The surface this binder covers lies on a bacterial GCN5-related N-acetyltransferase. It takes in a glycine-rich loop, the start of the helix that follows, and a neighbouring short helix that runs out into a largely hydrophobic loop. Every structure and binding effect described here is inferred by computation, and none has been measured.

Target sequence: MEWQKGDYTISTDSARLDHTAIIAALHETYWAAQRQPTTIVRSLTHSFCFGVYYNQQQIGLARVVTDYAVFAYLADVYILAEHRGHGLGKWLVQTVLAHPDLQGLRRWLLATRNAHGLYAQVGFIPIVSAEPWMEIFNNQA

Starting minibinder, 63 residues: MTYQERVRDIAKASNDFVDYLIDEKGFDEDYAYTAVGELINFAAKNGLTAKDIDWEEFEKAIQ

The two are predicted to dock like this:
């Protein structure tokens, strides 16, 4: 399934994913700088991924961990620096949330250090109470 | 209004302002979203809604 905006394309075709470009981009992020390439590729294989393309070049990603029924976790959202300033990040997240196979979910979850304004504009809110949420956190993964 | 409703109200109002900061004032996109996110959280926690936000004064504060 594909969407167009000017010279940019969003696609859910997993065959279009450029693993080399994605690994390089994720290694530049604060959250995935130390993530092993094999872990990155495995995560793409087991997630519902939205690639962002400028012509044939992959310049962005959103990765959705989901059962298509109850829950989705939104991860690894990026737009390469040279393509920012065109509203692509918001368009990508809007496209993800509007996808026909991702409707009716009870909960979407994400974590962000500094993009709260973007996600708030598309309907995310900070978690009001942490009490019902528990984690096992491995900071080496 | 609940805290969640205030977040949504302010976030909705911020759409055009973020576009203005980026497109008209040349702000870095990441910085603009970070700054607006901080405003939304601060204002909503303090019981404010979009009508209480002075966007011009906020712009001056983040330059």
């Amino acid at each position: 399934m594909e969407w167009q905006k000017g010279d940019y394309t969003i696609s859910t075709d997993s065959a279009r994913l450029d693993h080399t470009a994605i690994i390089a981009a994720l290694h530049e992020t604060y959250w995935a700088a130390q993530r092993q390439p094999t872990t990155i590729v495995r995560s793409l294989t087991h997630s519902f991924c939205f690639g962002v393309y400028y012509n044939q070049q992959q310049i962005g990603l959103a990765r959705v961990v989901t059962d298509y029924a109850v829950f989705a976790y939104l991860a690894d959202v990026y737009i390469l620096a040279e393509h920012r300033g065109h509203g692509l990040g918001k368009w990508l997240v809007q496209t993800v949330l509007a996808h026909p196979d991702l409707q009716g979910l009870r909960r979407w979850l994400l974590a962000t250090r500094n993009a709260h304004g973007l996600y708030a504009q598309v309907g995310f809110i900070p978690i009001v109470s942490a009490e019902p949420w528990m984690e096992i956190f491995n900071n080496q993964a | 209004m609940t805290y969640q409703e205030r977040v949504r109200d302010i976030a909705k109002a911020s759409n055009d302002f973020v576009d203005y900061l980026i497109d008209e004032k040349g702000f870095d996109e990441d910085y603009a979203y970070t700054a607006v996110g901080e405003l939304i959280n601060f204002a909503a926690k303090n019981g404010l809604t979009a009508k209480d936000i002075d966007w011009e004064e906020f712009e001056k504060a983040i330059q």

The binder's first helix lies along target residues Ala120 to Val128, while its second reaches Arg84 to Gly87 and Asn114 to Leu118. Each round alters the parent, meaning the best design so far, and is judged against it.

## Round 1: position 11

With asparagine in place of Ala11, the variant is predicted to bind less strongly than the parent. Ala11, in the binder's first helix, rests its methyl group on target Ala120. A larger, polar amide may fit poorly in this parent, but the variant cannot be placed reliably on the target, so its contacts are unknown. Alanine is kept.

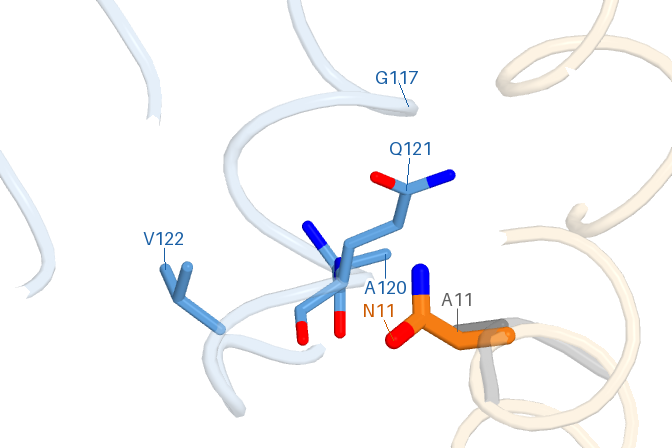
Asparagine in place of Ala11, laid onto the parent's pose near target Ala120 and Gln121, with the old side chain gray, the new one orange and target residues blue. The close-ups each come from a single predicted structure, whose polar contacts are dashed; the text goes by what most predictions agree on, which may be fewer bonds.

## Round 2: positions 33 and 34

With arginine in place of Tyr33 and leucine in place of Thr34, the binder appears in the model to bind less tightly. Both positions are in the second helix. Tyr33 lies against target Gly117 and Leu118 and shares a backbone hydrogen bond with Gly117, while Thr34 hydrogen-bonds to the backbone of target Asn114. The pair gives up an aromatic ring and threonine's hydroxyl, and either loss could matter. No dependable pose emerges, and neither substitution is kept.

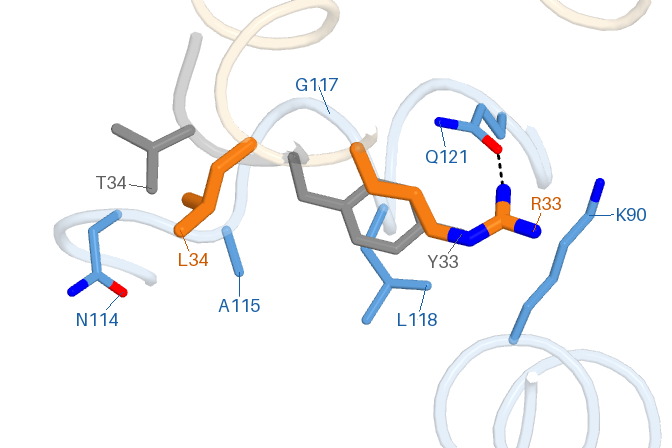
Arginine in place of Tyr33 and leucine in place of Thr34, with target Asn114, Gly117 and Leu118.

## Round 3: position 33

Histidine in place of Tyr33 seems to diminish predicted affinity. The variant's position on the target is uncertain, but a smaller, more polar ring probably covers target Gly117 and Leu118 less well. Glycine has no side chain, so it leaves a flat patch suited to a broad ring. Tyrosine stays.

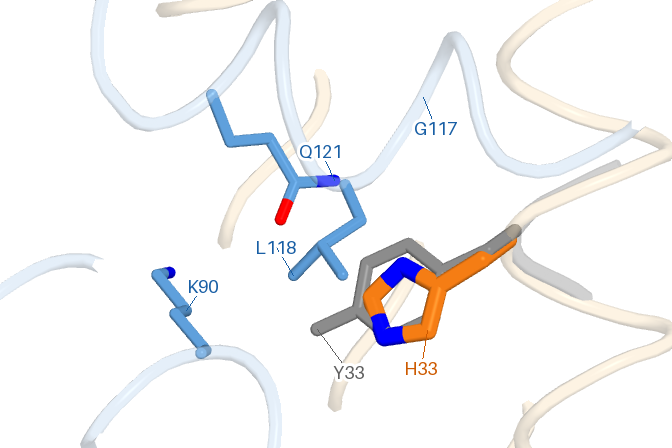
Histidine in place of Tyr33, with target Gly117 and Leu118.

## Round 4: position 29

If glutamine is put in place of Glu29, computed binding goes down. Glu29, in the second helix, sits against target Gly85 and hydrogen-bonds to its backbone. Glutamine has the same reach but no charge, which suggests that the loop prefers a carboxylate, a strong acceptor for backbone NH groups. The model offers no trustworthy pose to check this, and the parent stands.

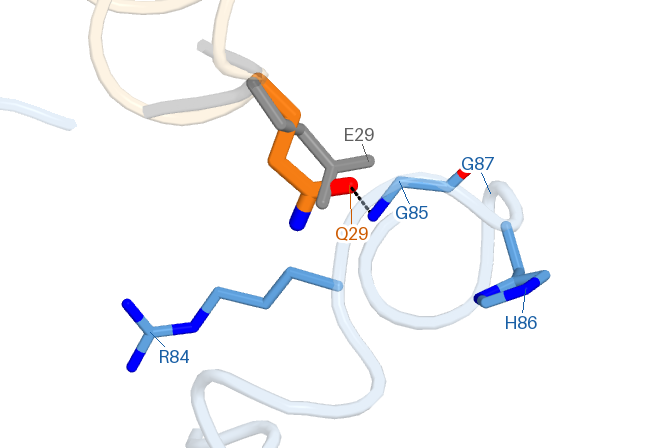
Glutamine in place of Glu29, beside target Arg84 to Gly87.

## Round 5: position 29

The variant with tryptophan in place of Glu29 is expected to bind less strongly than the parent. Its placement is unresolved. An indole offers plenty of surface but cannot accept a hydrogen bond as glutamate does at target Gly85, and bulk is apparently no substitute. It is set aside.

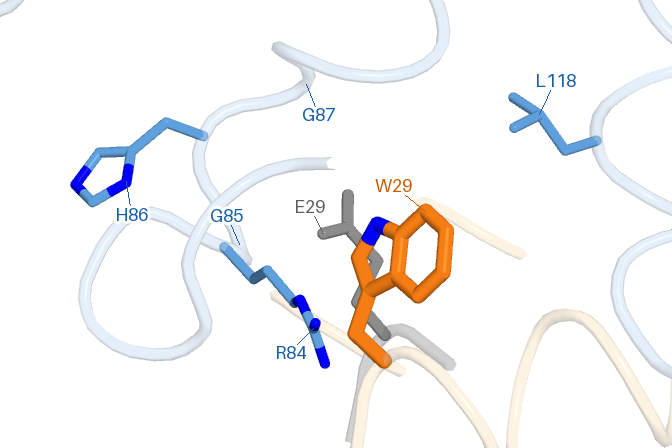
Tryptophan in place of Glu29, with target Arg84 to Gly87 and Leu118.

## Round 6: position 29

With proline in place of Glu29, the binder is predicted to hold the target less tightly. Proline's side chain cannot hydrogen-bond to target Gly85, and it also constrains the binder's backbone. With no reliable pose, the missing carboxylate is the simplest explanation common to these variants. Glutamate remains.

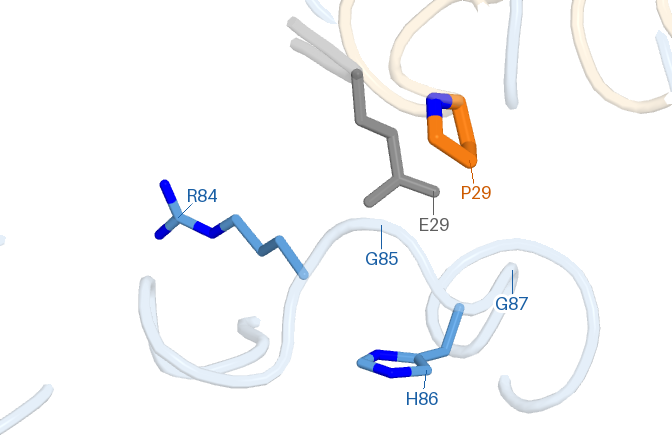
Proline in place of Glu29, beside target Arg84 to Gly87.

## Round 7: positions 11 and 15

Glycine in place of Ala11, together with isoleucine in place of Asn15, seems to lower modelled affinity. Glycine removes the methyl that meets target Ala120 and tends to loosen a helix. Isoleucine, a turn further along, cannot reproduce the hydrogen bond from Asn15 to target Lys90. The pose is uncertain and the effects cannot be separated, so both are dropped.

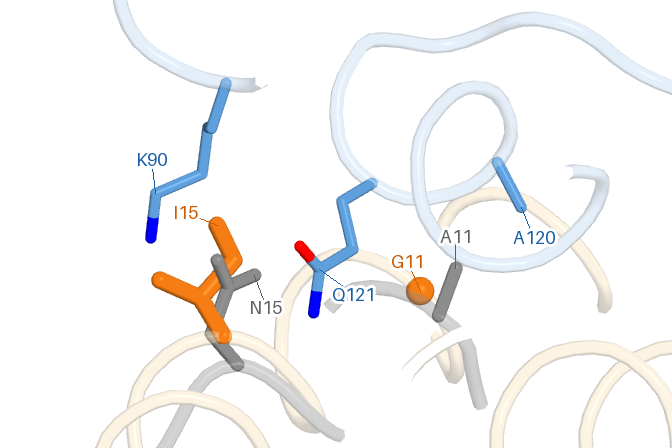
Glycine in place of Ala11 and isoleucine in place of Asn15, with target Lys90, Ala120 and Gln121.

## Round 8: position 4

If isoleucine is put in place of Gln4, predicted binding stays about where it was. Gln4, early in the first helix, leans on target Ile125 and Val128. A hydrophobic residue might seem a natural match, but it brings no evident benefit, and the variant cannot be positioned with confidence. The parent is retained.

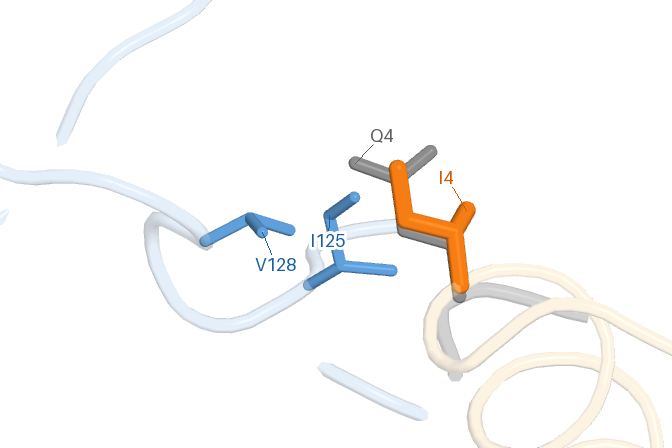
Isoleucine in place of Gln4, with target Ile125 and Val128.

## Round 9: position 41

The variant with leucine in place of Asn41 is predicted to bind more strongly than the parent. Asn41, in the second helix, only grazes target His116 and Pro126, whereas leucine settles against both. Their rings probably suit a hydrocarbon side chain better than a polar amide.

Elsewhere, binder Arg8 gains contact with target Ile125, while binder Tyr3 leaves Val128 and binder Tyr33 loses its backbone bond to Gly117. This variant becomes the parent.

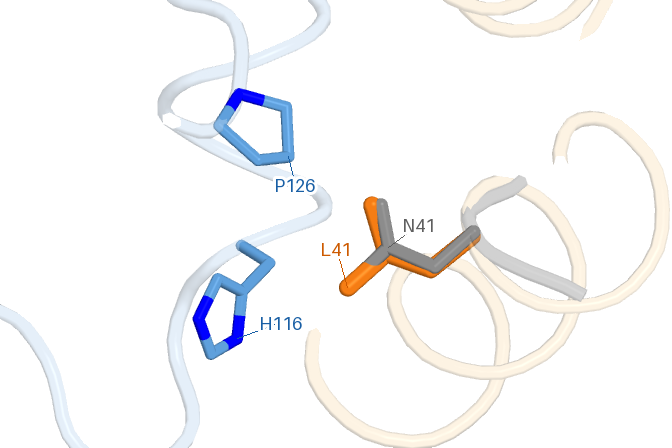
Leucine in place of Asn41, with target His116 and Pro126.

## Round 10: position 40

With valine in place of Ile40, the binder is modelled as binding far less tightly, and no credible pose is found. Ile40, in the second helix, only brushes target Gly117 and Ala120, so its contacts do not explain so large a loss from one carbon. It may help support the binder's own fold. Isoleucine stays.

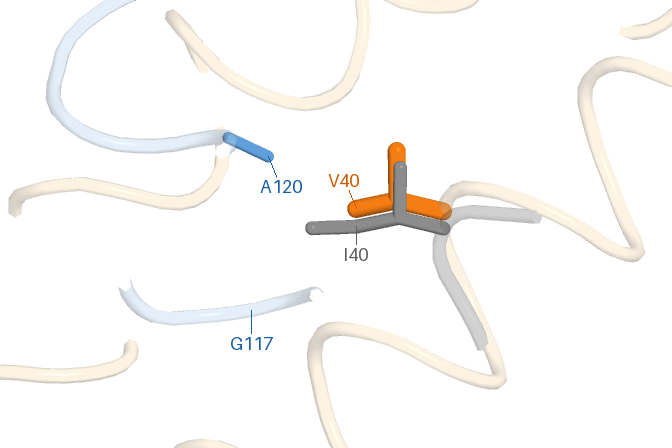
Valine in place of Ile40, with target Gly117 and Ala120.

## Round 11: position 29

Glutamine in place of Glu29, now alongside Leu41, seems to diminish predicted affinity sharply. The parent's glutamate still bonds to the backbone of target Gly85, while the variant has no settled placement. Better packing elsewhere apparently does not make the charge dispensable, and the substitution is discarded.

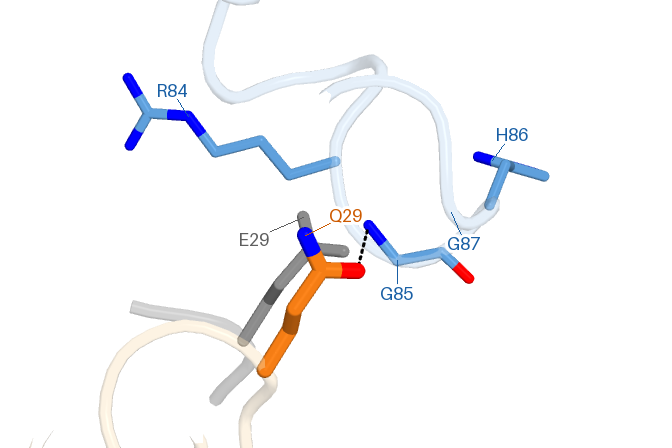
Glutamine in place of Glu29, next to target Arg84 to Gly87.

## Round 12: positions 7 and 29

If methionine is put in place of Val7 and tyrosine in place of Glu29, computed binding falls steeply. Val7, in the first helix, fits against target Ile125 and Pro126, and methionine is longer and more flexible. Tyrosine removes the carboxylate at target Gly85. That loss could be enough, judging by earlier rounds, but the pose is unresolved and methionine's share is unknown. Neither is carried forward.

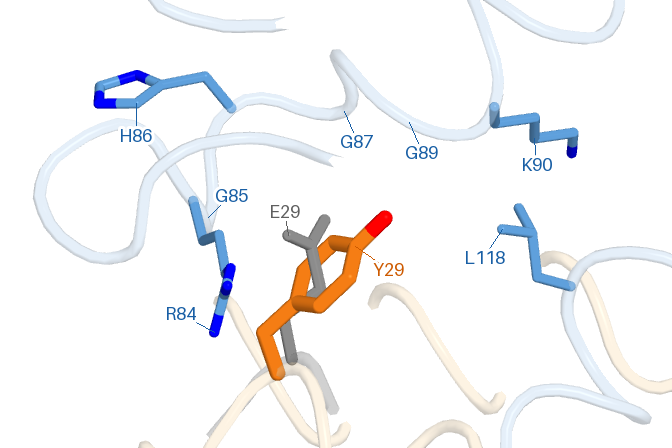
Tyrosine in place of Glu29, with target Arg84 to Gly87 and Lys90.

## Round 13: position 3

The variant with phenylalanine in place of Tyr3 is expected to bind less strongly than the parent. Removing the hydroxyl shifts the pose, and the ring, near the start of the first helix, moves from target Pro126 to Ile125.

Binder Val7 trades Pro126 for Gly123, Ala11 reaches Gln121, and the backbone of Asn15 bonds to Lys90. Meanwhile, binder Gln4 loses Val128 and Arg8 loses Ile125. The hydroxyl may help seat this helix, although it has no hydrogen bond to the target in this parent. Tyrosine is kept.

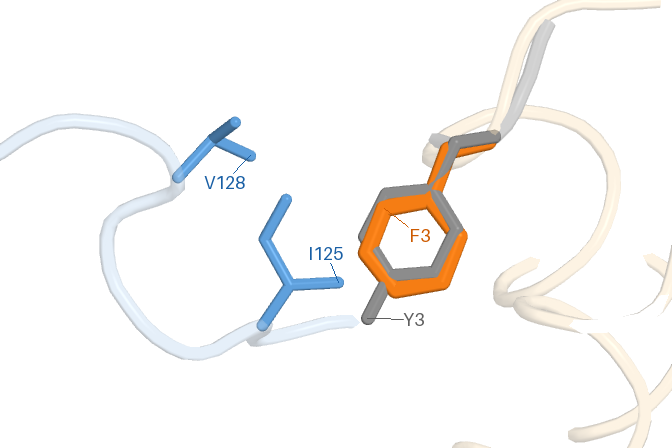
Phenylalanine in place of Tyr3, with the old binder laid onto the new pose near target Ile125 and Val128.

## Round 14: position 41

With isoleucine in place of Leu41, the binder is predicted to bind about as tightly as before. Both side chains rest on target His116 and Pro126, suggesting that hydrophobic bulk matters more here than the position of the branch. Leucine remains in the parent.

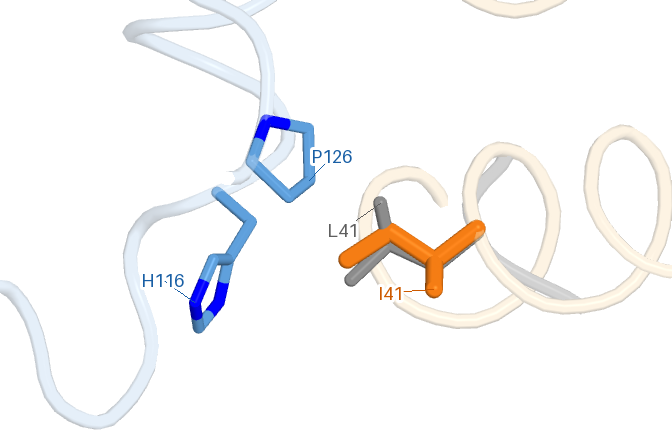
Isoleucine in place of Leu41, with target His116 and Pro126.

## Round 15: position 4

Glutamate in place of Gln4 seems to enhance predicted affinity. It touches target Ile125 and Val128 just as glutamine does, so the contacts do not account for the gain. A negative charge near a helix's amino terminus often stabilizes it, which is one possible reason and would fit the lack of benefit from isoleucine. Glu4 is carried forward.

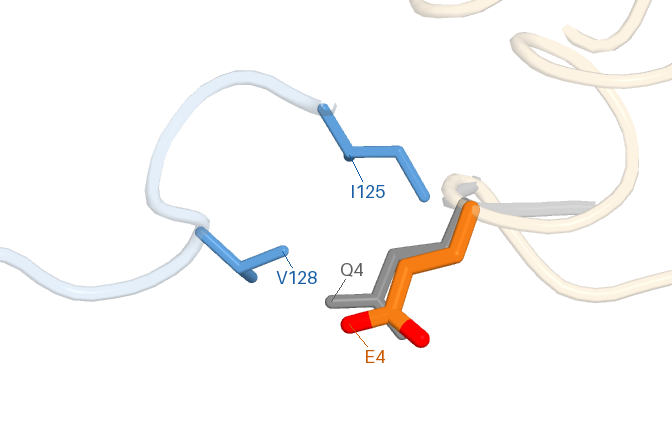
Glutamate in place of Gln4, with target Ile125 and Val128.

## Round 16: positions 8 and 11

If asparagine is put in place of both Arg8 and Ala11, computed binding goes up. Arg8, in the first helix, lies against target Ile125, whereas Asn8 only skims Ile125 and Gly123. Asn11 keeps the contact with target Ala120 and adds a hydrogen bond to the backbone of Phe124.

Binder Tyr3 also gains contact with Ile125 and hydrogen-bonds to the backbone of Pro126 and Ile127. The bonds from binder Ser14 to target Gln121 and from binder Asn15 to target Lys90 are lost.

Asn11 alone lowered predicted binding in round 1, so its value seems to depend on its surroundings. The shorter residue at position 8 may let the helix settle differently, but Glu4 and Leu41 are also new since then, and neither asparagine can be credited separately. Both enter the parent.

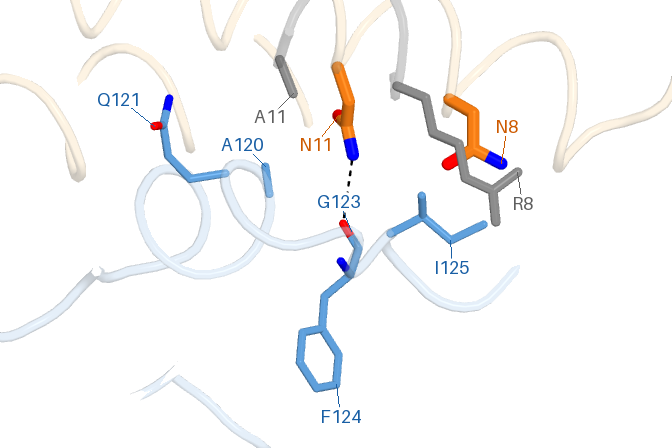
Asparagine in place of both Arg8 and Ala11, with target Ala120, Gly123, Phe124 and Ile125.

## Round 17: positions 11 and 29

The variant with serine in place of Asn11 and glutamine in place of Glu29 is predicted to bind far less strongly than the parent. Serine may be too short to reach the backbone of target Phe124. Glutamine removes the charge from a residue that now bonds to the backbone of both Gly85 and Gly87. No reliable pose results, and because glutamine was unfavourable on its own, serine's effect is unclear. The parent stands.

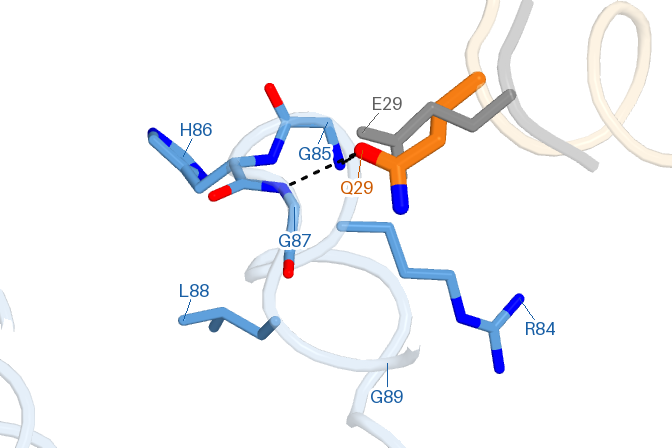
Glutamine in place of Glu29, with target Arg84 to Gly89.

## What the target asks of a binder

The best design is the round 16 variant, which carries Glu4, Asn8, Asn11 and Leu41. It is predicted to bind far more strongly than the starting design, and its interface is modelled with confidence.

Final sequence: MTYEERVNDINKASNDFVDYLIDEKGFDEDYAYTAVGELILFAAKNGLTAKDIDWEEFEKAIQ

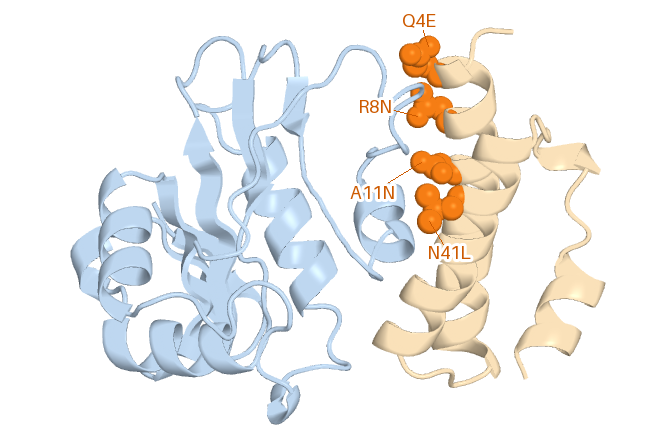
The whole final complex, with the target pale blue, the binder pale orange and the side chains that differ from the start as orange spheres.

On the second helix, the predictions favor glutamate at position 29, facing the backbone of target Gly85 and Gly87, and tyrosine at 33, over Gly117 and Leu118. Position 41 suits leucine or isoleucine against target His116 and Pro126, and Ile40 also meets Pro126 in the final model. Binder Asp30 forms a salt bridge with target Arg84, and Thr34 bonds to the backbone of Asn114, though neither is tested alone.

On the first helix, the predictions favor tyrosine at position 3, lying along target Ile125 to Val128 and bonding to that loop's backbone. They also favor glutamate at 4, which joins Val7 against Ile125, and asparagines at 8 and 11 as a pair, with Asn11 reaching the backbone of Phe124. In the final model, binder Asn15 hydrogen-bonds to target Ala120 and Gln121, and binder Asp19 pairs with target Lys90.

The predictions argue against neutralizing Glu29, shortening Ile40, shrinking the ring of Tyr33 or removing the hydroxyl of Tyr3. Overall, they favor a binder that covers the target's small hydrophobic patches and offers polar partners to the exposed backbone of its loops.